# Antibody variants against a glyoxalase-like domain protein

The target was a glyoxalase-like domain protein from Planctomycetaceae: MRIEHFAIYAEDTIELADWYCEKFGLKVVFRNEQQPPVFFVADESGMSIEIIGRPPRAQPIDFGDVFHFAFIVDDFDATVAELTAKGVPFEDEIQFADGAVRICYFADPAGNRGQVVYRSQPL

The starting antibody Fv, with each chain numbered sequentially: VH: QVELVQSGAEVKKPGESLKISCKGSGYKFNYYWLGWVRQAPGKGLEWMGIIWPVISLTRYSPSFQGQVTISADKSISTAYLQWSSLKASDTAMYYCARHGGLGSKSVLDYWGQGTLVTVSS VL: DIALTQPASVSGSPGQSITISCTGTSSDPGYKMVFSWYQQHPGKAPKLMIYEDSKRPSGVSNRFSGSKSGNTASLTISGLQAEDEADYYCSSLRTKKVAFVFGGGTKLTVL

The predicted pose of the binder on its target:
């Protein structure tokens, strides 16, 4: 078995899917006719992020309790620079193992937490 | 239509606090960085900093780090610029502006009308 | 660190073409600067004229054109008109930590 997808949430799934496609070059591989619609967006490797409508309610998701997902990259500095130029809101870089792991976290417009990660030794 | 409406002109004395506002409408406020720009009388534009409203993530120009506070209330689509203790040298026009929109690179595509802040004894 | 240098003033006669230059300091090799241009009439908010080096937003006259060579951006105004008299600012975003910068501005006088 392998991991097929993860789900993230938004009040406006159309706008969030467009944001990921614009910023990260993902492609819509599935959309249904729900209101709001459910999207699956994927990179060229085919791993998918599911974007699900959050019900209209007053209670916000506590950002500190939200798990994150990660994009693995080969050229950390070039990728972070390109995404920053597109407006992706990166926090300050975090390094581990003397630079063998480099991470920048971001928050998408719906409050989901992601990261861009470099690893000198792949998982 | 995209619109940024700023609070009205202020006349203050040195040492007083001040918080000015910028309300966005006609667009998804949480999808864009919002910036502040200073223009002292007869001088050029100075970028002060920006905020990502979703998590109030701020970035400041080195010249303004520790000098002002940028904040936002995403629930009312409003950003703020705040001084704890004004100086005469803070006399300037202050603009808010939306970053991005047309390919998301290096643009301030919509501007507020400006807030004139005058600080004199 | 980024600095953008513009001439303090330029002038031209109605109907002429003029060019305003903006040169960025190359303090971080490998980063490609992307330039925008803003027009400001006295007492008014700035207006975006050129983005992504050479693109015009809707509503901006095709008399305004932008170009870039290396780290030098150019704004060209053809068919100069009295209403073009304003201050013009270049700007760029340096990409490591969202460091937006303006040039010092150029006063255009139409004689």

All structures and binding outcomes described here were computed, and none was measured.

## Light-chain Y31I and T95V

Here light-chain Y31I and T95V together kept predicted binding steady. In CDR-L1, Y31 had rested against the target's A81, whereas isoleucine found no lasting contact. In CDR-L3, T95 had touched the target's A81 and A85, and the similarly sized valine touched A81 and T84. Packing along this helix seemed to allow some variation, but neither substitution was carried forward.

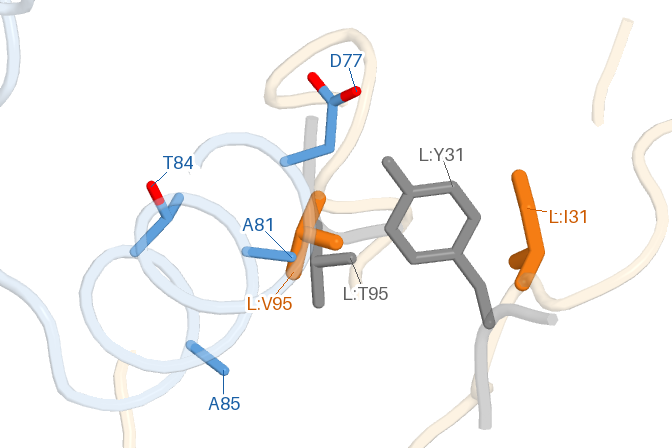
Light-chain Y31I and T95V, with old side chains in gray, new ones in orange, and target residues D77, A81, T84 and A85 in blue. Throughout, dashed lines are the polar contacts of just the one model drawn; the text follows the consensus of the predictions, so the two can differ.

## Heavy-chain W33N

Heavy-chain W33N was predicted to make a far worse binder. This CDR-H1 tryptophan had covered G87 and P89 in a target loop and hydrogen-bonded to the backbone of G87. With asparagine, the antibody could not be placed reliably on the target. Asparagine can donate a hydrogen bond too, but it probably lacked the reach and broad surface of the indole ring. W33 stayed.

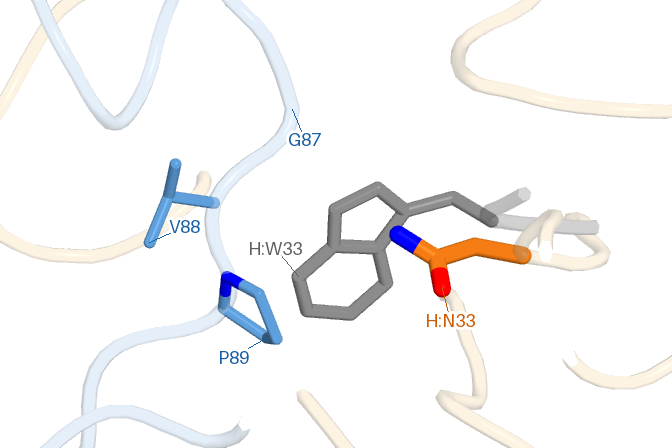
Heavy-chain W33N beside target residues G87, V88 and P89.

## Heavy-chain H99M and light-chain V98T

The computed effect of heavy-chain H99M with light-chain V98T on binding was favorable. In CDR-H3, H99 had made no consistent target contact, and methionine only grazed the target's G87. In CDR-L3, valine and threonine alike just brushed the target's T84.

The clearer change came elsewhere, as heavy-chain S106 gained hydrogen bonding to the backbone of target A85, including a link between the main chains. The substitutions may have helped CDR-H3 settle against the helix, although their separate roles could not be told apart. Both entered the parent sequence, on which the next designs were built.

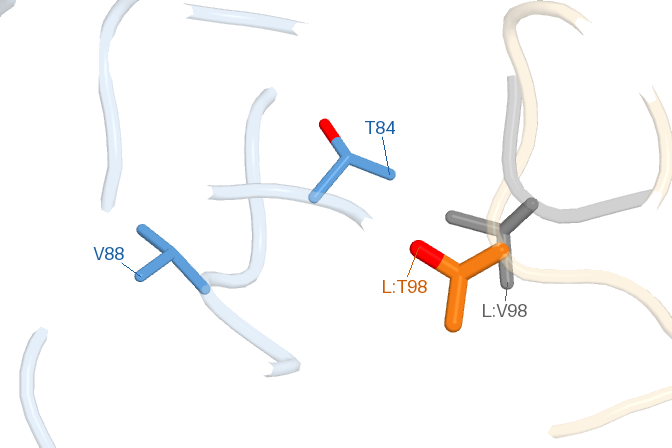
Light-chain V98T near target residues T84 and V88.

## Heavy-chain I55L

Here heavy-chain I55L sharply lowered predicted binding. In the parent sequence, this CDR-H2 isoleucine lay against A107 on a target strand, but the leucine design had no dependable bound arrangement. The two residues match in size and are both hydrophobic, which pointed to shape: isoleucine branches at the beta carbon, next to the backbone, and leucine one carbon farther out. The substitution was dropped.

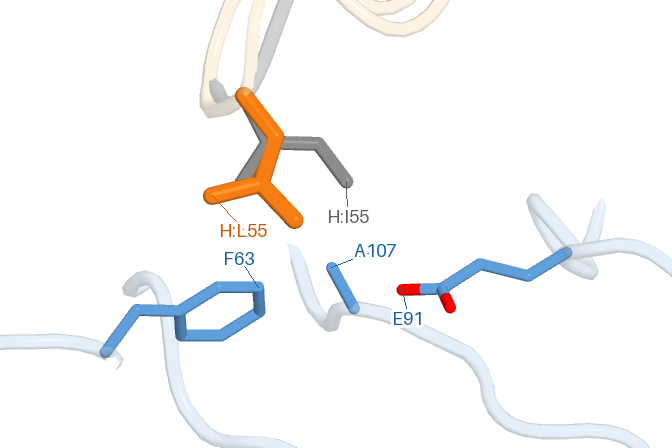
Heavy-chain I55L with target residues F63, E91 and A107.

## Heavy-chain V54M

Heavy-chain V54M gave what was expected to be a much weaker binder. The compact CDR-H2 valine had sat against the target's P109, and with methionine the structure of the complex became uncertain. A longer, more flexible side chain may have been hard to accommodate at such close range, even though it was still nonpolar. The parent sequence kept V54.

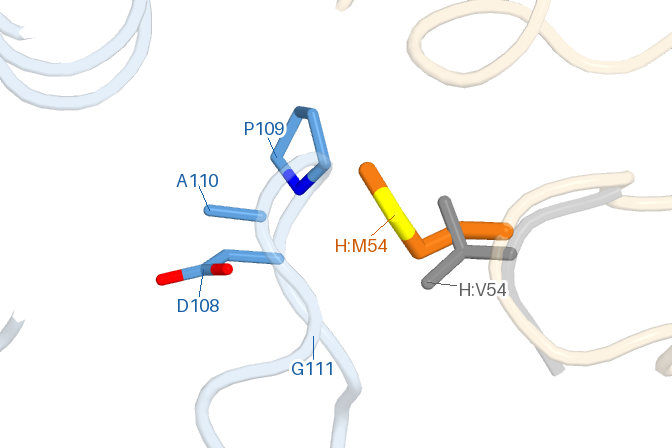
Heavy-chain V54M, overlaid on the parent's pose, with target residues D108, P109, A110 and G111.

## Heavy-chain L57F

For heavy-chain L57F, the modelled effect on binding was strongly unfavorable. L57, also in CDR-H2, had pressed against the target's P89, while the phenylalanine design yielded no trustworthy complex. Aromatic rings often pair well with proline, but heavy-chain W33 and W52 already touched this one, perhaps leaving too little room for another rigid ring. Leucine was retained.

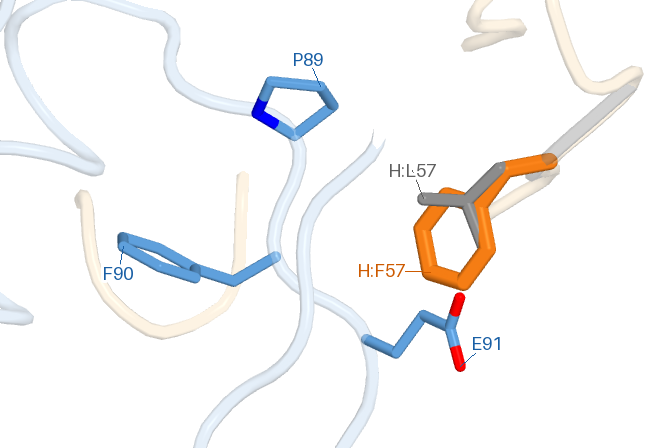
Heavy-chain L57F, superimposed on the parent's pose, with target residues P89, F90 and E91.

## Heavy-chain R59P and S106Q

Here heavy-chain R59P and S106Q together lowered predicted binding. R59 in CDR-H2 had formed a salt bridge with the target's D92 and a hydrogen bond to the backbone of F90. Proline, which has neither a charge nor a hydrogen-bond donor, made no stable contact.

In CDR-H3, Q106 preserved the main-chain link to target A85 and added packing against K86 and G87, but lost serine's other hydrogen bonding to A85. Removing the arginine was a plausible cause of the decline, though the glutamine could also have contributed. Neither substitution was kept.

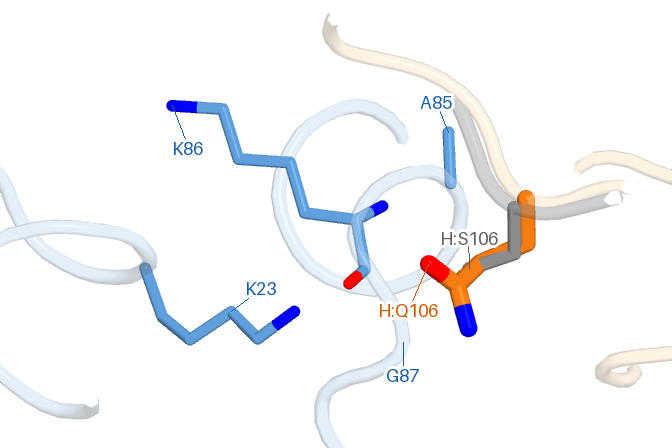
Heavy-chain S106Q among target residues K23, A85, K86 and G87.

## Heavy-chain Y31H and K105P

The design carrying heavy-chain Y31H and K105P was predicted to bind far less well. Y31 in CDR-H1 had nestled among the target's E15, L16, W19 and P109, hydrogen-bonding to the L16 backbone. K105 in CDR-H3 had only skimmed target A85.

No convincing pose emerged for the pair. The smaller histidine may have fallen short of tyrosine's contacts, or proline may have distorted CDR-H3 right beside the S106 hydrogen bonds. The parent sequence was unchanged.

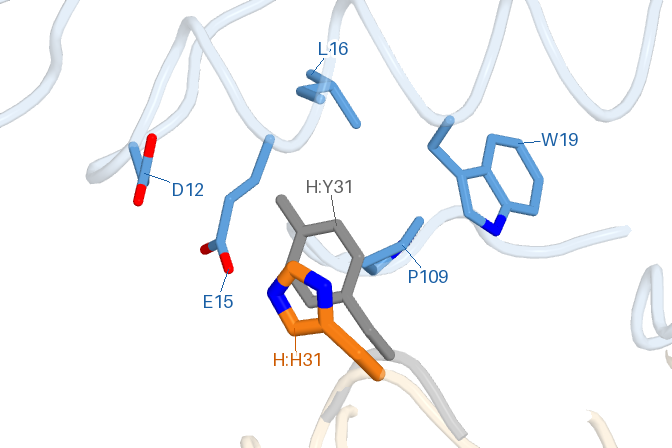
Heavy-chain Y31H with target residues D12, E15, L16, W19 and P109.

## Heavy-chain N30Y

The predicted effect of heavy-chain N30Y on binding was severely unfavorable. This CDR-H1 asparagine had made only glancing contact with the target's P109, yet tyrosine left the antibody without a well-defined placement. Losing so slight a contact did not explain the result. The ring might have crowded the interface or disturbed the loop carrying heavy-chain Y31, and it was not adopted.

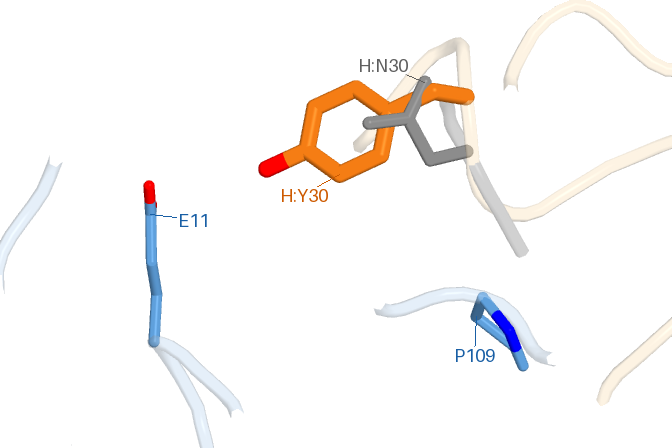
Heavy-chain N30Y near target residues E11 and P109.

## Heavy-chain W52F and V54W

Here heavy-chain W52F and V54W greatly reduced computed binding. In CDR-H2, W52 had spanned the target's P89 and P109 and hydrogen-bonded to the A107 backbone, while V54 also met P109. The new design could not be positioned with confidence. Phenylalanine lacks tryptophan's ring NH donor, and tryptophan at position 54 adds considerable bulk, so either change could have been responsible. Both were discarded.

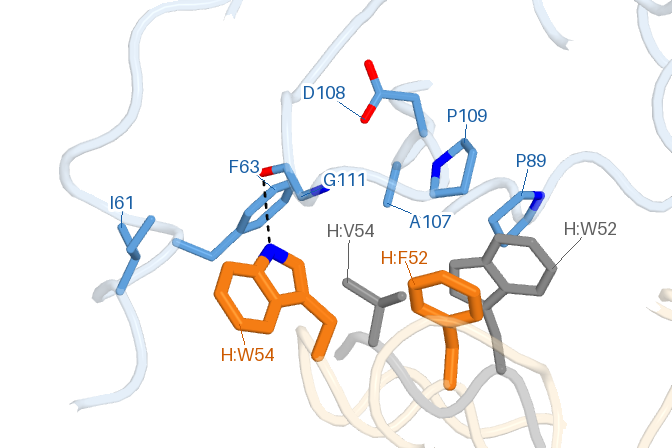
Heavy-chain W52F and V54W with target residues including F63, P89, A107 and P109.

## Heavy-chain N30F

Heavy-chain N30F was modelled as a far poorer binder. As with tyrosine, replacing the asparagine that lightly touched target P109 left no reliable complex. Since phenylalanine lacks tyrosine's hydroxyl, the shared problem was more likely the bulky ring, or the loss of some role asparagine played in shaping CDR-H1. N30 remained.

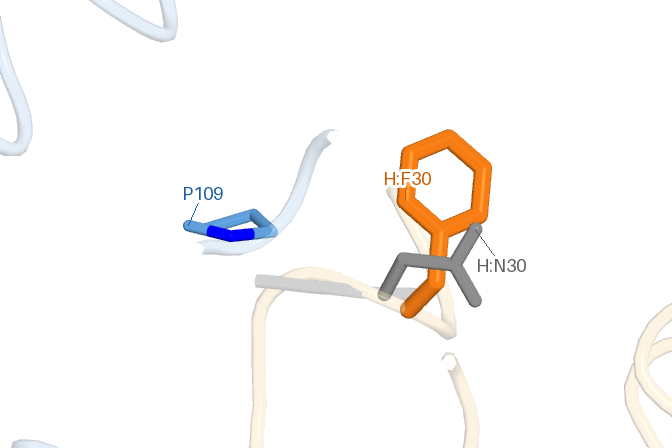
Heavy-chain N30F next to target residue P109.

## Heavy-chain I55T

For heavy-chain I55T, the predicted effect on binding was favorable. Isoleucine had packed against the target's A107, whereas threonine hardly reached it, so the contacts alone did not account for the gain.

Threonine retains the beta branch that leucine lacked, while being smaller and more polar than either larger residue. Together, the results suggested that compact shape mattered more at this CDR-H2 position than hydrophobic contact. T55 joined the parent sequence.

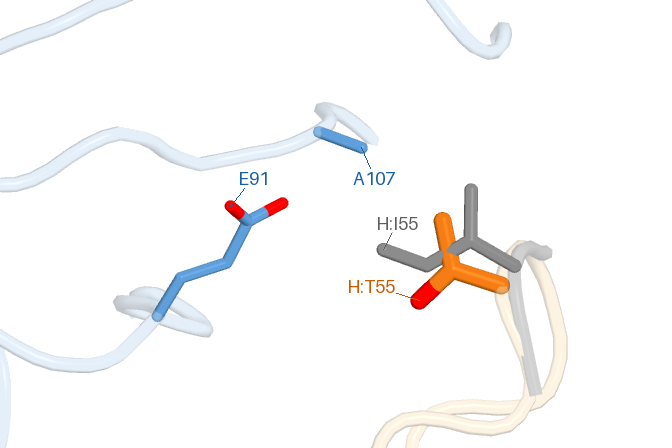
Heavy-chain I55T beside target residues E91 and A107.

## Heavy-chain S104K

Here heavy-chain S104K raised predicted binding. Serine and lysine at this CDR-H3 position both made only marginal contact with the target's A85 and K86. The new interactions appeared in CDR-L3, where light-chain T95 gained packing against target T84 and light-chain K97 formed a salt bridge with target D92.

The lysine may therefore have acted indirectly, by adjusting how the loops sat or by adding positive charge near a site with several acidic residues. It was carried forward.

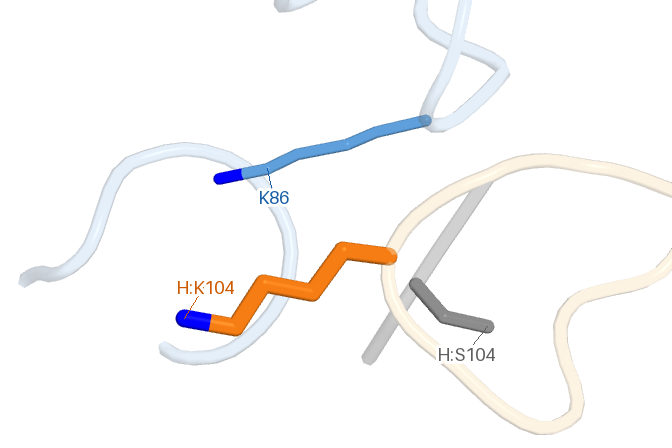
Heavy-chain S104K near target residue K86.

## Heavy-chain K28A

Heavy-chain K28A was predicted to produce a much worse binder. This CDR-H1 lysine had formed a salt bridge with the target's D12 and lain against E15. With alanine, no credible binding pose was found. A methyl group offers neither the charge nor the reach that apparently suited this acidic patch, and the parent sequence kept K28.

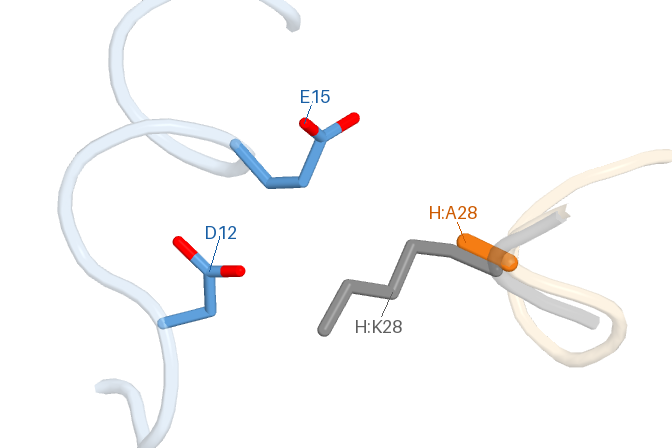
Heavy-chain K28A, overlaid on the parent's pose, with target residues D12 and E15.

## Light-chain K97R

The computed effect of light-chain K97R on binding was essentially neutral. The CDR-L3 lysine had paired with the target's D92, while arginine, despite its similar charge, held no persistent contact. That salt bridge thus seemed dispensable, perhaps because heavy-chain R59 also engaged D92. This also made it a doubtful explanation for the gain from heavy-chain S104K. Light-chain K97 stayed in place.

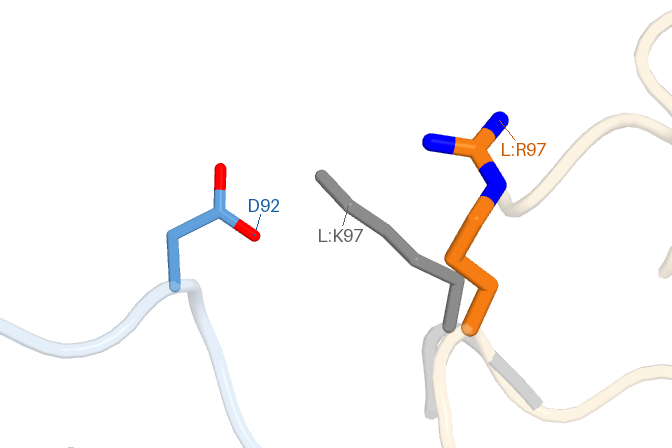
Light-chain K97R and target residue D92.

## Heavy-chain K28M

Here heavy-chain K28M steeply lowered modelled binding. Lysine's salt bridge to target D12 and its packing against E15 gave way to an unresolved complex. Methionine preserves much of lysine's length but carries no charge. Taken with the alanine result, this suggested that the positive charge was the important feature. The substitution was set aside.

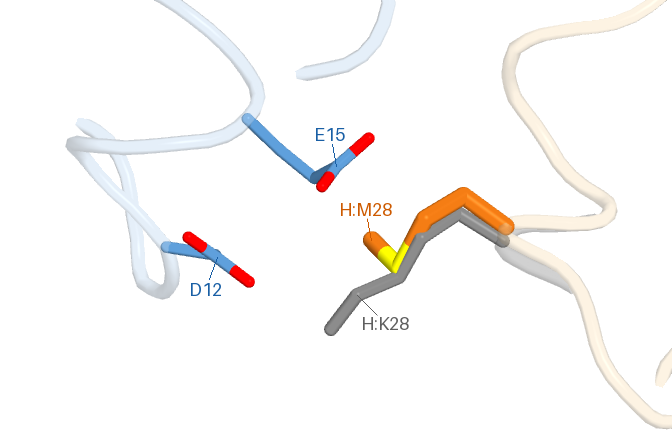
Heavy-chain K28M, superimposed on the parent's pose, with target residues D12 and E15.

## The final design

The best design of the series combined heavy-chain I55T, H99M and S104K with light-chain V98T. It was predicted to bind far better than the starting antibody, and its interface was modelled with confidence.

Its sequence: VH: QVELVQSGAEVKKPGESLKISCKGSGYKFNYYWLGWVRQAPGKGLEWMGIIWPVTSLTRYSPSFQGQVTISADKSISTAYLQWSSLKASDTAMYYCARMGGLGKKSVLDYWGQGTLVTVSS VL: DIALTQPASVSGSPGQSITISCTGTSSDPGYKMVFSWYQQHPGKAPKLMIYEDSKRPSGVSNRFSGSKSGNTASLTISGLQAEDEADYYCSSLRTKKTAFVFGGGTKLTVL

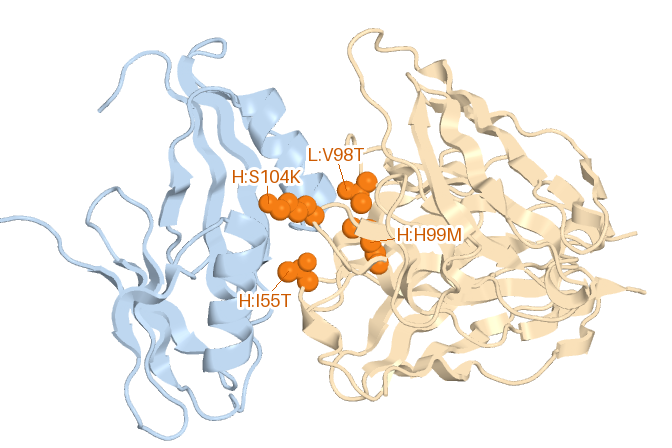
The whole final complex, with the target in pale blue, the antibody in pale orange and side chains that differ from the start as orange spheres.

## What this target wants from a binder

The predictions favored heavy-chain aromatic residues that combined packing with hydrogen bonds to the target's backbone: Y31 at the helix bearing L16 and W19, W33 over G87 and P89, and W52 across P89, A107 and P109. Of these, only W33 was changed alone. Positive charges complemented them, with heavy-chain K28 meeting target D12 and heavy-chain R59 meeting D92. The evidence was clearest for K28.

Around the aromatics, the predictions preferred modest heavy-chain side chains: asparagine at 30, valine at 54, a small beta-branched threonine at 55 and leucine at 57. At the target's A81 to K86 helix, they favored backbone hydrogen bonding from heavy-chain S106, accompanied by packing from heavy-chain K105 and light-chain L93 and T95. The gains came from positions left with little direct contact, namely heavy-chain T55, heavy-chain K104, and heavy-chain M99 together with light-chain T98.

In the heavy chain, the predictions argued against neutralizing K28, shrinking W33, placing aromatic rings at 30 or 57, lengthening the side chain at 54, or moving the branch point at 55.